Antibody mutations against a small secreted protein from Hypocreales

The starting design is an antibody Fv that sits across strands and loops of its target, a small secreted protein from Hypocreales, possibly just one domain of it.

Target: MQFSKILFALAATASAAPLAAREPDWIIQGLSRTCDAQDTSCTWNFSINDQQSEPTGCVYEVHAAGGQPASRSNGGPVTCGPYTVTSGWSGQFGEGAGFTTFAVHDYARNEIGYPAFTDSEVAAGNVPDKAFHVEKTN

Starting design: VH: QITLKESGPTLVKPTQTLTLTCTFSGFSLDTGGTAVSWIRQPPGKALEWLASIGFKDRKGNNPSLKSRLTVTKDTSKNQVVLTMTNMDPVDTATYYCARSQNFGNINTGFDVWGQGTLVTVSS VL: DIQMTQSPSSLSTSVGDRVTITCRASQGVSNDLAWYQQKPGKAPKLLIYAASTLQSGVASRFSGSGSGTDFTFTISSLQPEDVATYFCQQRLRSPFTFGQGTKLEIK

In silico complex, binder last:
Amino acid sequence: MQFSKILFALAATASAAPLAAREPDWIIQGLSRTCDAQDTSCTWNFSINDQQSEPTGCVYEVHAAGGQPASRSNGGPVTCGPYTVTSGWSGQFGEGAGFTTFAVHDYARNEIGYPAFTDSEVAAGNVPDKAFHVEKTN
Amino acid sequence: QITLKESGPTLVKPTQTLTLTCTFSGFSLDTGGTAVSWIRQPPGKALEWLASIGFKDRKGNNPSLKSRLTVTKDTSKNQVVLTMTNMDPVDTATYYCARSQNFGNINTGFDVWGQGTLVTVSS
Amino acid sequence: DIQMTQSPSSLSTSVGDRVTITCRASQGVSNDLAWYQQKPGKAPKLLIYAASTLQSGVASRFSGSGSGTDFTFTISSLQPEDVATYFCQQRLRSPFTFGQGTKLEIK
Repeated sequence: MQFSKILFALAATASAAPLAAREPDWIIQGLSRTCDAQDTSCTWNFSINDQQSEPTGCVYEVHAAGGQPASRSNGGPVTCGPYTVTSGWSGQFGEGAGFTTFAVHDYARNEIGYPAFTDSEVAAGNVPDKAFHVEKTN
Repeated sequence: QITLKESGPTLVKPTQTLTLTCTFSGFSLDTGGTAVSWIRQPPGKALEWLASIGFKDRKGNNPSLKSRLTVTKDTSKNQVVLTMTNMDPVDTATYYCARSQNFGNINTGFDVWGQGTLVTVSS
Repeated sequence: DIQMTQSPSSLSTSVGDRVTITCRASQGVSNDLAWYQQKPGKAPKLLIYAASTLQSGVASRFSGSGSGTDFTFTISSLQPEDVATYFCQQRLRSPFTFGQGTKLEIK
């Protein structure tokens, strides 16, 4: 939300202007996925950085299901420190345009975000750190 | 509040190109997992998905209409544009735009719809 | 393409009755199945997604179940405002196909 950050910064010292109620971005760091040769199991590996504490490591397996290989199957829920994580693959844009979305939920803070990565990004490796928007659930 | 609204011509002649604009507010298409789709419904008939567009210009068209459809977006204006060539009377329908989201292992379906616009194709 | 077949095509029943509508996919769609309500002259309204998850703001009398190829939509106690046409939709694979609809009326 580019124009939202401008409002937040300009209002910080004025006392009468509303401070932005927006949550800081979280960052997915070091994302990788490793699948076995038969694509019956894939392992996701990444860290979640809320920019307020040490990054939280997250590692979990996704298994082939519903006639889909593991690389195209849903994952989680898994607990990674304070976060509950799920993932899901989508082919809604056709063959070759697949992508995975994550739901990263901190129930104690009532905060959630939904980072997404294309199959191309994951396959290329060395996935750049990705900031994503966080919103309140309450 | 999340809203979508369709705009464009309500009457086109056979062979003409239809251009419809979906103007939305309350969400962004540069958020991963969010998509805007076009769906049509001929009078008294089933709904038909036409096209979707999402983050990083990911887009898909219904294969039965692929050569006729173009979907584009302008995220600075919160708009999605459908272009459909070579219109025919059988294309007479109400055209909707709708939002969908993928949240981890959840696919929301079309959770918010525009009001729709009837497009009549007649000589 | 994955064909979605609804049953019945129309249904007439009484206020307070339990209503059941089924949807069958020609191929497995996991739980990527949504149910919509459409009243005359209005856009569809999402009721249920992911086969069984109730959309926010939707009355608890609506429910969905099933996975794979066979799905069921239920209204536990029909209310007058539930008169509408109901559609299922698979969302696993493009093109995202809809059922032909079930028209629900009150006797």

Numbering is sequential along each chain; antibody residues are marked VH or VL, and unmarked residues are the target's. CDR-H2 lies against F93, F99 and A116. CDR-H3 reaches the strand residues T86, G88 and T101, while CDR-L3 meets Q68 and Q92. Every structure and change in binding here comes from computation, not experiment. Each candidate is built on the baseline, the best design so far, and compared with it.

1. VH N102 hydrogen-bonds to Q92 and rests against T101. What does VH N102->R do? Prediction: the candidate is expected to bind far more weakly, and the baseline stands. No reliable pose emerges, so we can only infer that a long, charged side chain fits poorly against these strands.

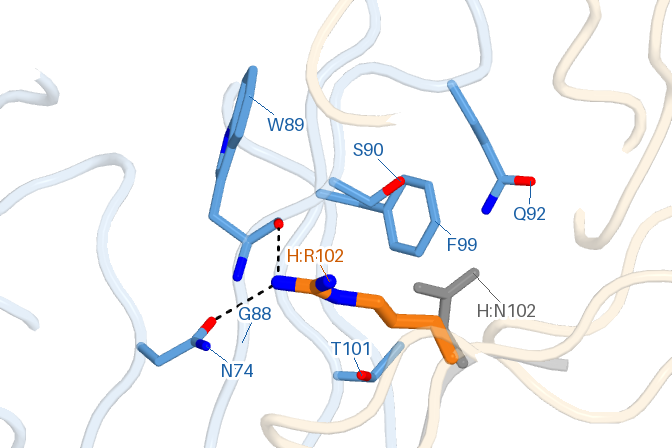
VH N102->R near Q92 and T101, with the old side chain gray, the new one orange and target residues blue. Throughout, dashed lines are the polar contacts of just the one model drawn; the description keeps to bonds found in a majority of the models.

2. VH K56 forms a salt bridge with E121 but lies near the like-charged K130. What follows from reversing its charge with VH K56->D? Prediction: computed affinity rises, and this becomes the baseline. The aspartate makes no lasting contact, and VL R93 loses its hydrogen bond to Q68. Relief of repulsion from K130 may outweigh these losses, though the contacts leave that unsettled.

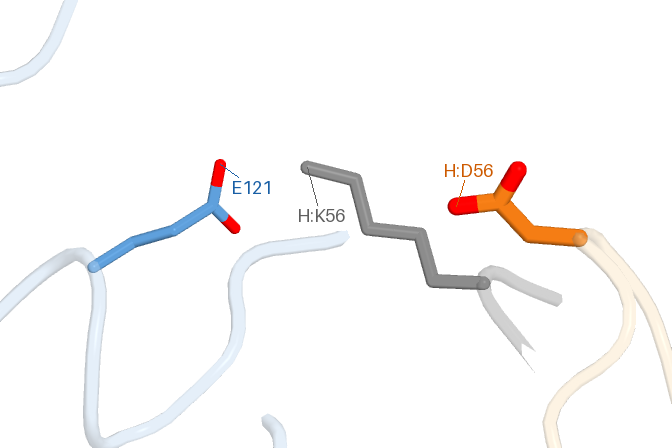
VH K56->D, shown with target E121.

3. How does VH N102->D fare, putting an acid in place of the amide that bonds to Q92? Prediction: the modelled effect on binding is negative, so asparagine stays. The Q92 bond survives, but the VH G104 backbone loses its bond to T101. Since the shape hardly changes, charge is the likely cost.

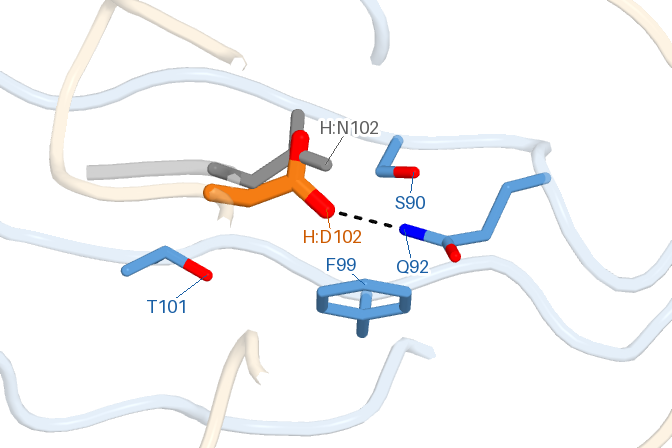
VH N102->D among S90, Q92, F99 and T101.

4. VH S52 lies against F93, which VH I53 only grazes. What happens with VH S52->W and VH I53->H together? Prediction: computed affinity falls, and neither is kept. Tryptophan still meets F93 and histidine finds no steady partner. The pose shifts, bringing VH D56 near the like-charged E121 and breaking the VH G104 backbone bonds to G88 and T101. Crowding by tryptophan is plausible, but the mutations are not separated.

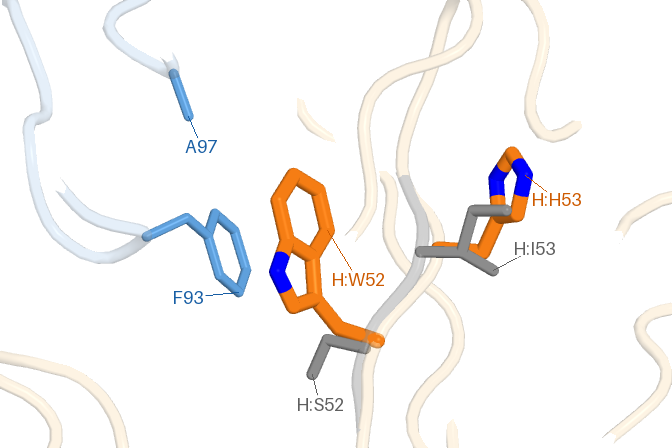
VH S52->W and VH I53->H near F93 and A97, with the old binder laid onto the new pose.

5. Suppose the amide bonding to Q92 becomes a ring, through VH N102->H. What then? Prediction: this candidate is expected to bind more tightly and becomes the baseline. Histidine settles against S90 and T101, and its backbone bonds to T101, although VH G104 loses its T101 bond and VL R93 a salt bridge with E95. A compact, largely neutral ring may fill this site without the charge of arginine or aspartate.

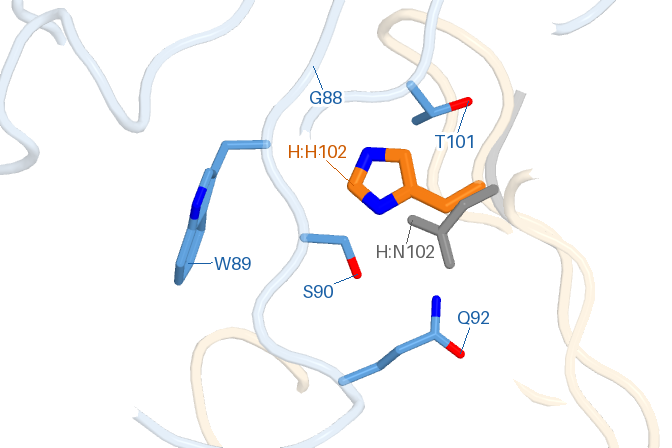
VH N102->H beside S90, Q92 and T101.

6. VH F55 covers F99 and A116, and VH N105 touches N74 and T86. What should we expect from VH F55->H with VH N105->Q? Prediction: modelled affinity falls sharply, and the pair is dropped. Histidine has no stable contact, while glutamine keeps the old partners and bonds to the G75 backbone. A more polar ring at a hydrophobic patch could be responsible, as could the longer amide.

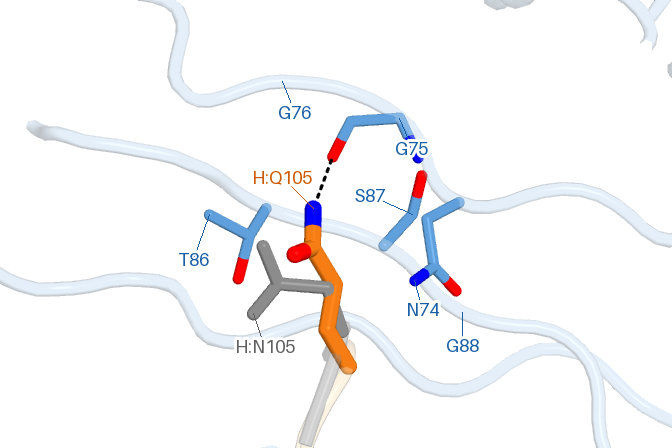
VH N105->Q beside N74, G75 and T86.

7. VH G54 brushes F93, and VH G104 pairs backbone to backbone with G88. What comes of VH G54->Y plus VH G104->Y? Prediction: the computed effect is strongly negative, so the glycines remain. The complex has no trustworthy pose. Either site may lack room for a large ring.

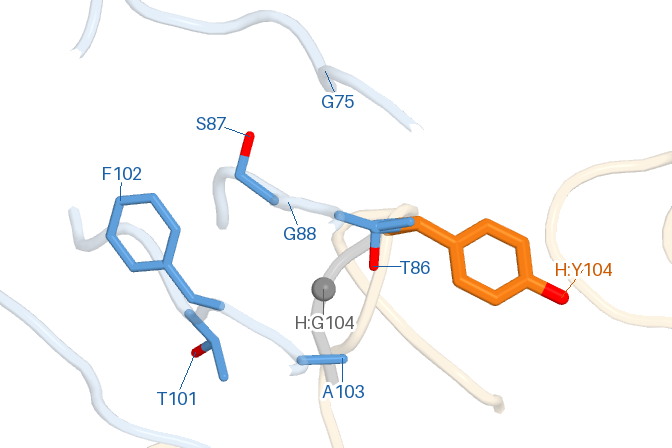
VH G104->Y near G88, T101 and A103.

8. What about VH G104->V alone, at that same backbone contact with G88? Prediction: far weaker binding is expected, and the baseline holds. Again the pose is unresolved, but now the loss traces to this position. Glycine probably permits a close approach or backbone shape that larger residues cannot.

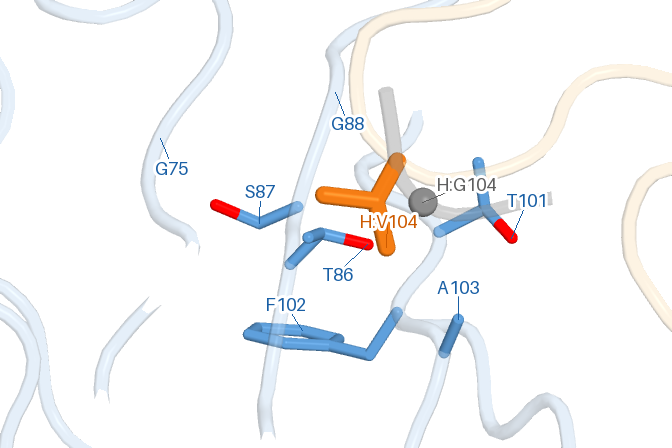
VH G104->V laid onto the earlier design's pose, near G88 and T101.

9. VH I53 skims F93, while VH F55 leans on F99 and A116. Where do VH I53->M and VH F55->I take us? Prediction: computed affinity is about the same, and neither is adopted. Methionine also skims F93, and isoleucine makes no steady contact. The phenyl ring's packing thus looks dispensable, and its loss alone is unlikely to explain candidate 6.

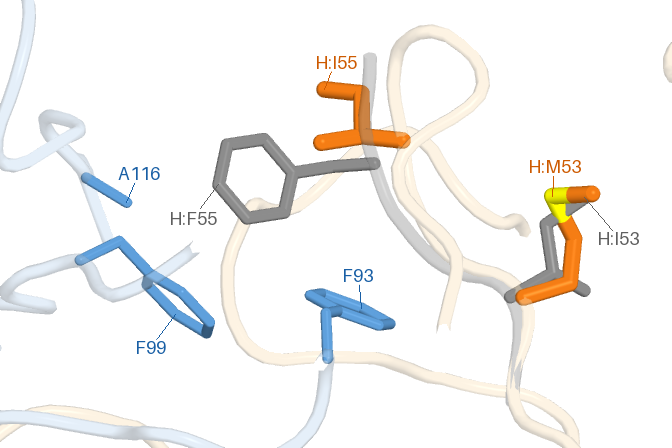
VH F55->I and VH I53->M with F93, F99 and A116.

10. VH F103 rests on Y114, and VL F96 on Q92. What is the effect of VH F103->L with VL F96->H? Prediction: modelled affinity rises, and both enter the baseline. Leucine retains Y114, while histidine stays against Q92 and hydrogen-bonds to its backbone. VH H102 also gains contact with G88 and F99 and a side-chain bond to T101. A polar ring may suit Q92, and leucine may let CDR-H3 settle, but neither can be credited alone.

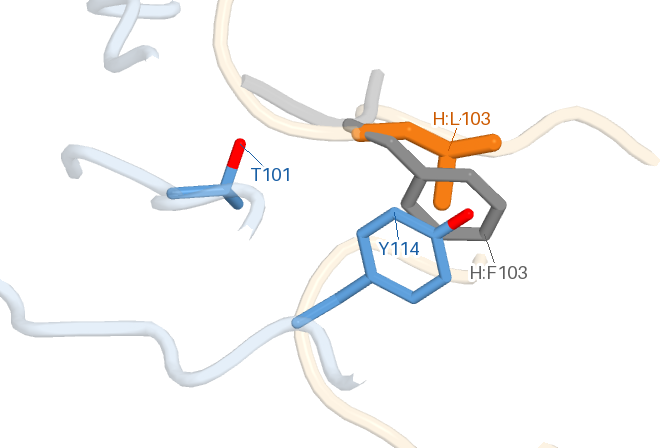
VH F103->L beside T101 and Y114.

11. VL R91 hydrogen-bonds to Q92. How does VL R91->L compare? Prediction: the computed effect is neutral, leaving the baseline in place. Leucine only brushes S90 and Q92, while VL R93 gains contact with W89, perhaps offsetting the lost bond.

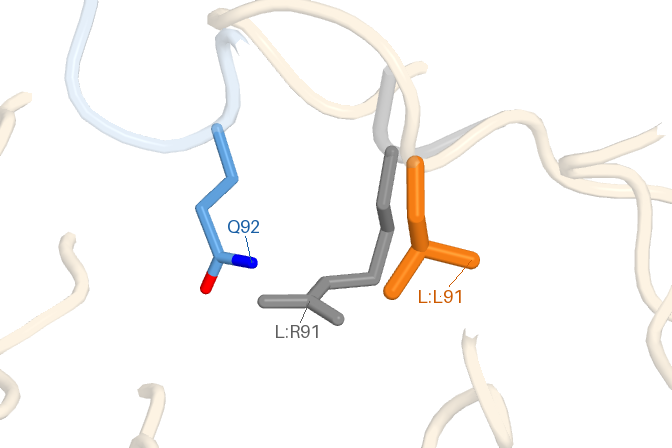
VL R91->L next to Q92.

12. What if VH F55->W enlarges the ring lying on F99 and A116? Prediction: expected binding hardly moves, and phenylalanine stays. Tryptophan touches the same residues, suggesting that this patch accepts extra bulk without rewarding it.

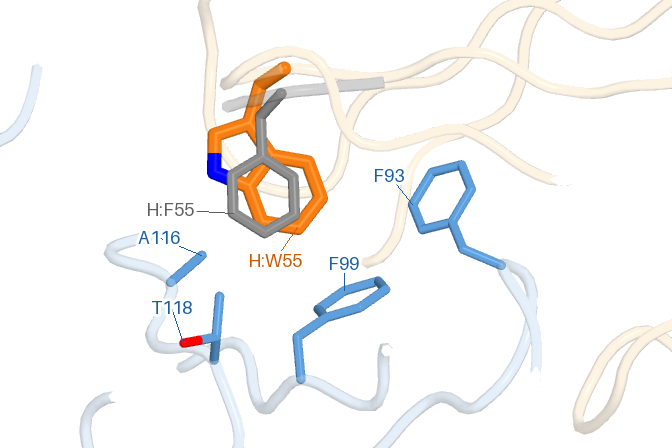
VH F55->W with F93, F99, A116 and T118.

13. VH R58 stretches along F93, A97 and T118, and the VL S94 backbone bonds to that of G91. What do VH R58->S and VL S94->Y bring? Prediction: modelled affinity stays about level, and the pair is not kept. The pose is different, however: serine bonds to the target's H105, and tyrosine meets T137 and N138. This therefore says little about whether the original site tolerates either mutation.

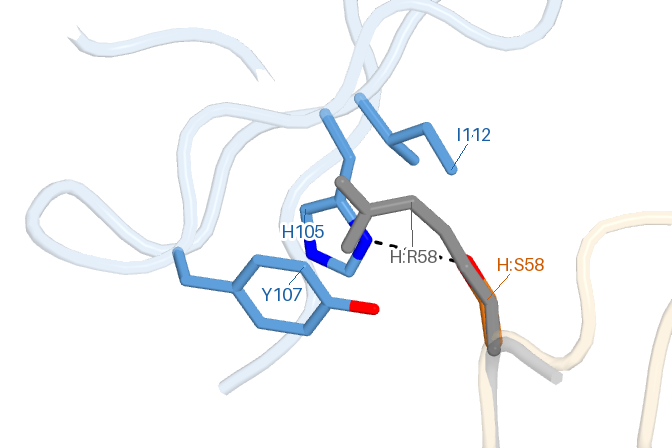
VH R58->S near target H105, Y107 and I112, with the old binder laid onto the new pose.

14. VL S30 shares a backbone bond with G66. VL R93 bonds to Q68 and forms a salt bridge with E95, close to the like-charged R72. How do VL S30->T and VL R93->Y fare? Prediction: computed binding is much the same, so the baseline continues. Threonine keeps the backbone bond and touches G66 and Q68. Tyrosine bonds to Q68 and R72 and lies against W89. These gains may just balance the lost salt bridge.

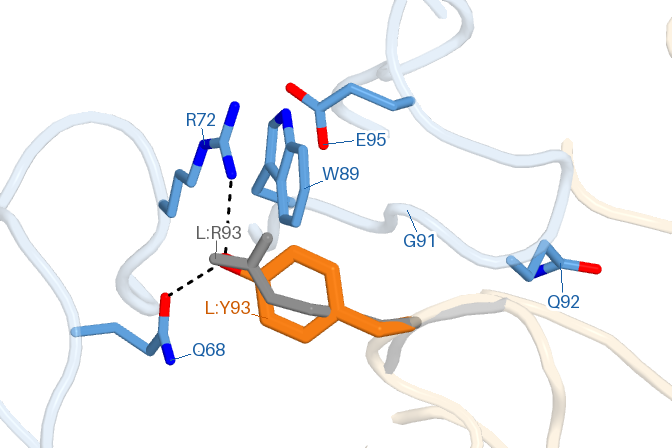
VL R93->Y among Q68, R72, W89 and E95.

15. VH G60 scarcely reaches F93, while VH N105 contacts N74 and T86, its backbone bonding to the latter. What results from VH G60->A with VH N105->D? Prediction: no clear change in affinity is expected, and neither is carried forward. Alanine now presses on F93, and aspartate keeps its neighbours but loses the bond. A small gain and a small loss may cancel.

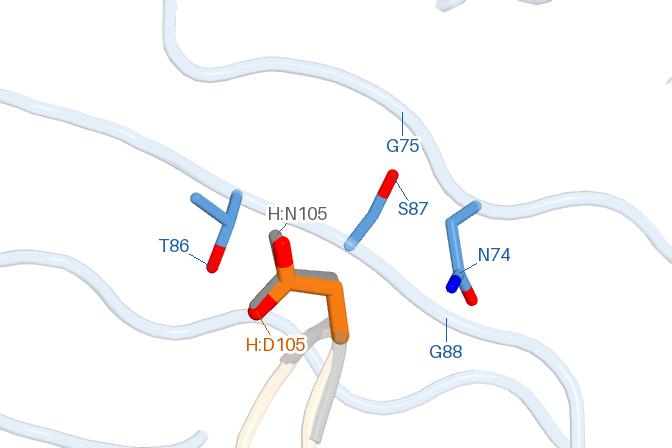
VH N105->D beside N74, G75 and T86.

16. VL L92 nestles against Q68 and W89, with backbone bonds to G91 and Q92. What does VL L92->F change? Prediction: modelled affinity is essentially unchanged, and leucine stays. Phenylalanine retains only Q68, and CDR-L1 loses its bonds to G66, Q68 and N74, while VH F55 gains contact with T118. The contacts do not explain why these losses cost so little.

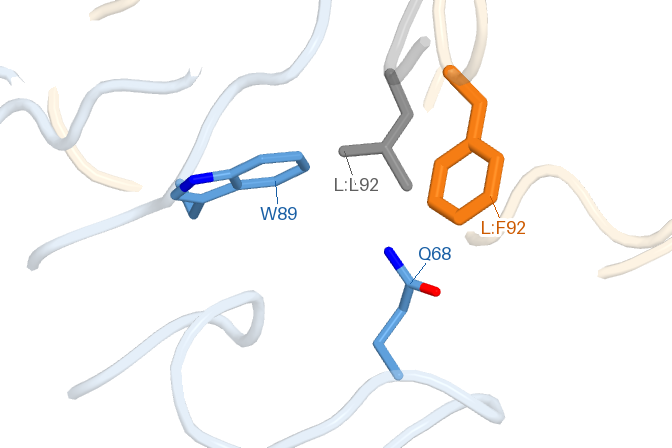
VL L92->F with Q68 and W89.

The best design overall is candidate 10, carrying VH K56->D, VH N102->H, VH F103->L and VL F96->H. It is predicted to bind far more tightly than the starting design, and its interface is modelled with confidence.

Final design: VH: QITLKESGPTLVKPTQTLTLTCTFSGFSLDTGGTAVSWIRQPPGKALEWLASIGFDDRKGNNPSLKSRLTVTKDTSKNQVVLTMTNMDPVDTATYYCARSQHLGNINTGFDVWGQGTLVTVSS VL: DIQMTQSPSSLSTSVGDRVTITCRASQGVSNDLAWYQQKPGKAPKLLIYAASTLQSGVASRFSGSGSGTDFTFTISSLQPEDVATYFCQQRLRSPHTFGQGTKLEIK

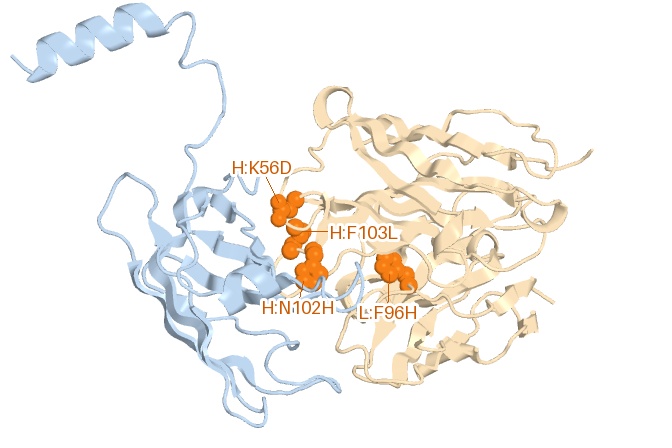
The whole final complex, with the target pale blue, the binder pale orange and side chains that differ from the start as orange spheres.

So what does this target want from a binder? The predictions favor a CDR-H3 lying close against the strands at G88 and T101, with glycine at VH 104 and histidine at VH 102. They also favor, as a pair, leucine at VH 103 against Y114 and histidine at VL 96 bonding to the Q92 backbone. At VH 56, aspartate is preferred to lysine despite the lost salt bridge.

Around this core, VH S52 and VH R58 cover F93, and CDR-L3 pairs its backbone with G91 and Q92. Other hydrophobic side chains at VH 55, and the replacements tried at VL 91 to 93, bring no predicted gain or loss. The predictions argue against charge at VH 102 and added bulk at VH 104. They also disfavor VH S52->W with VH I53->H, and VH F55->H with VH N105->Q, each tested only as a pair.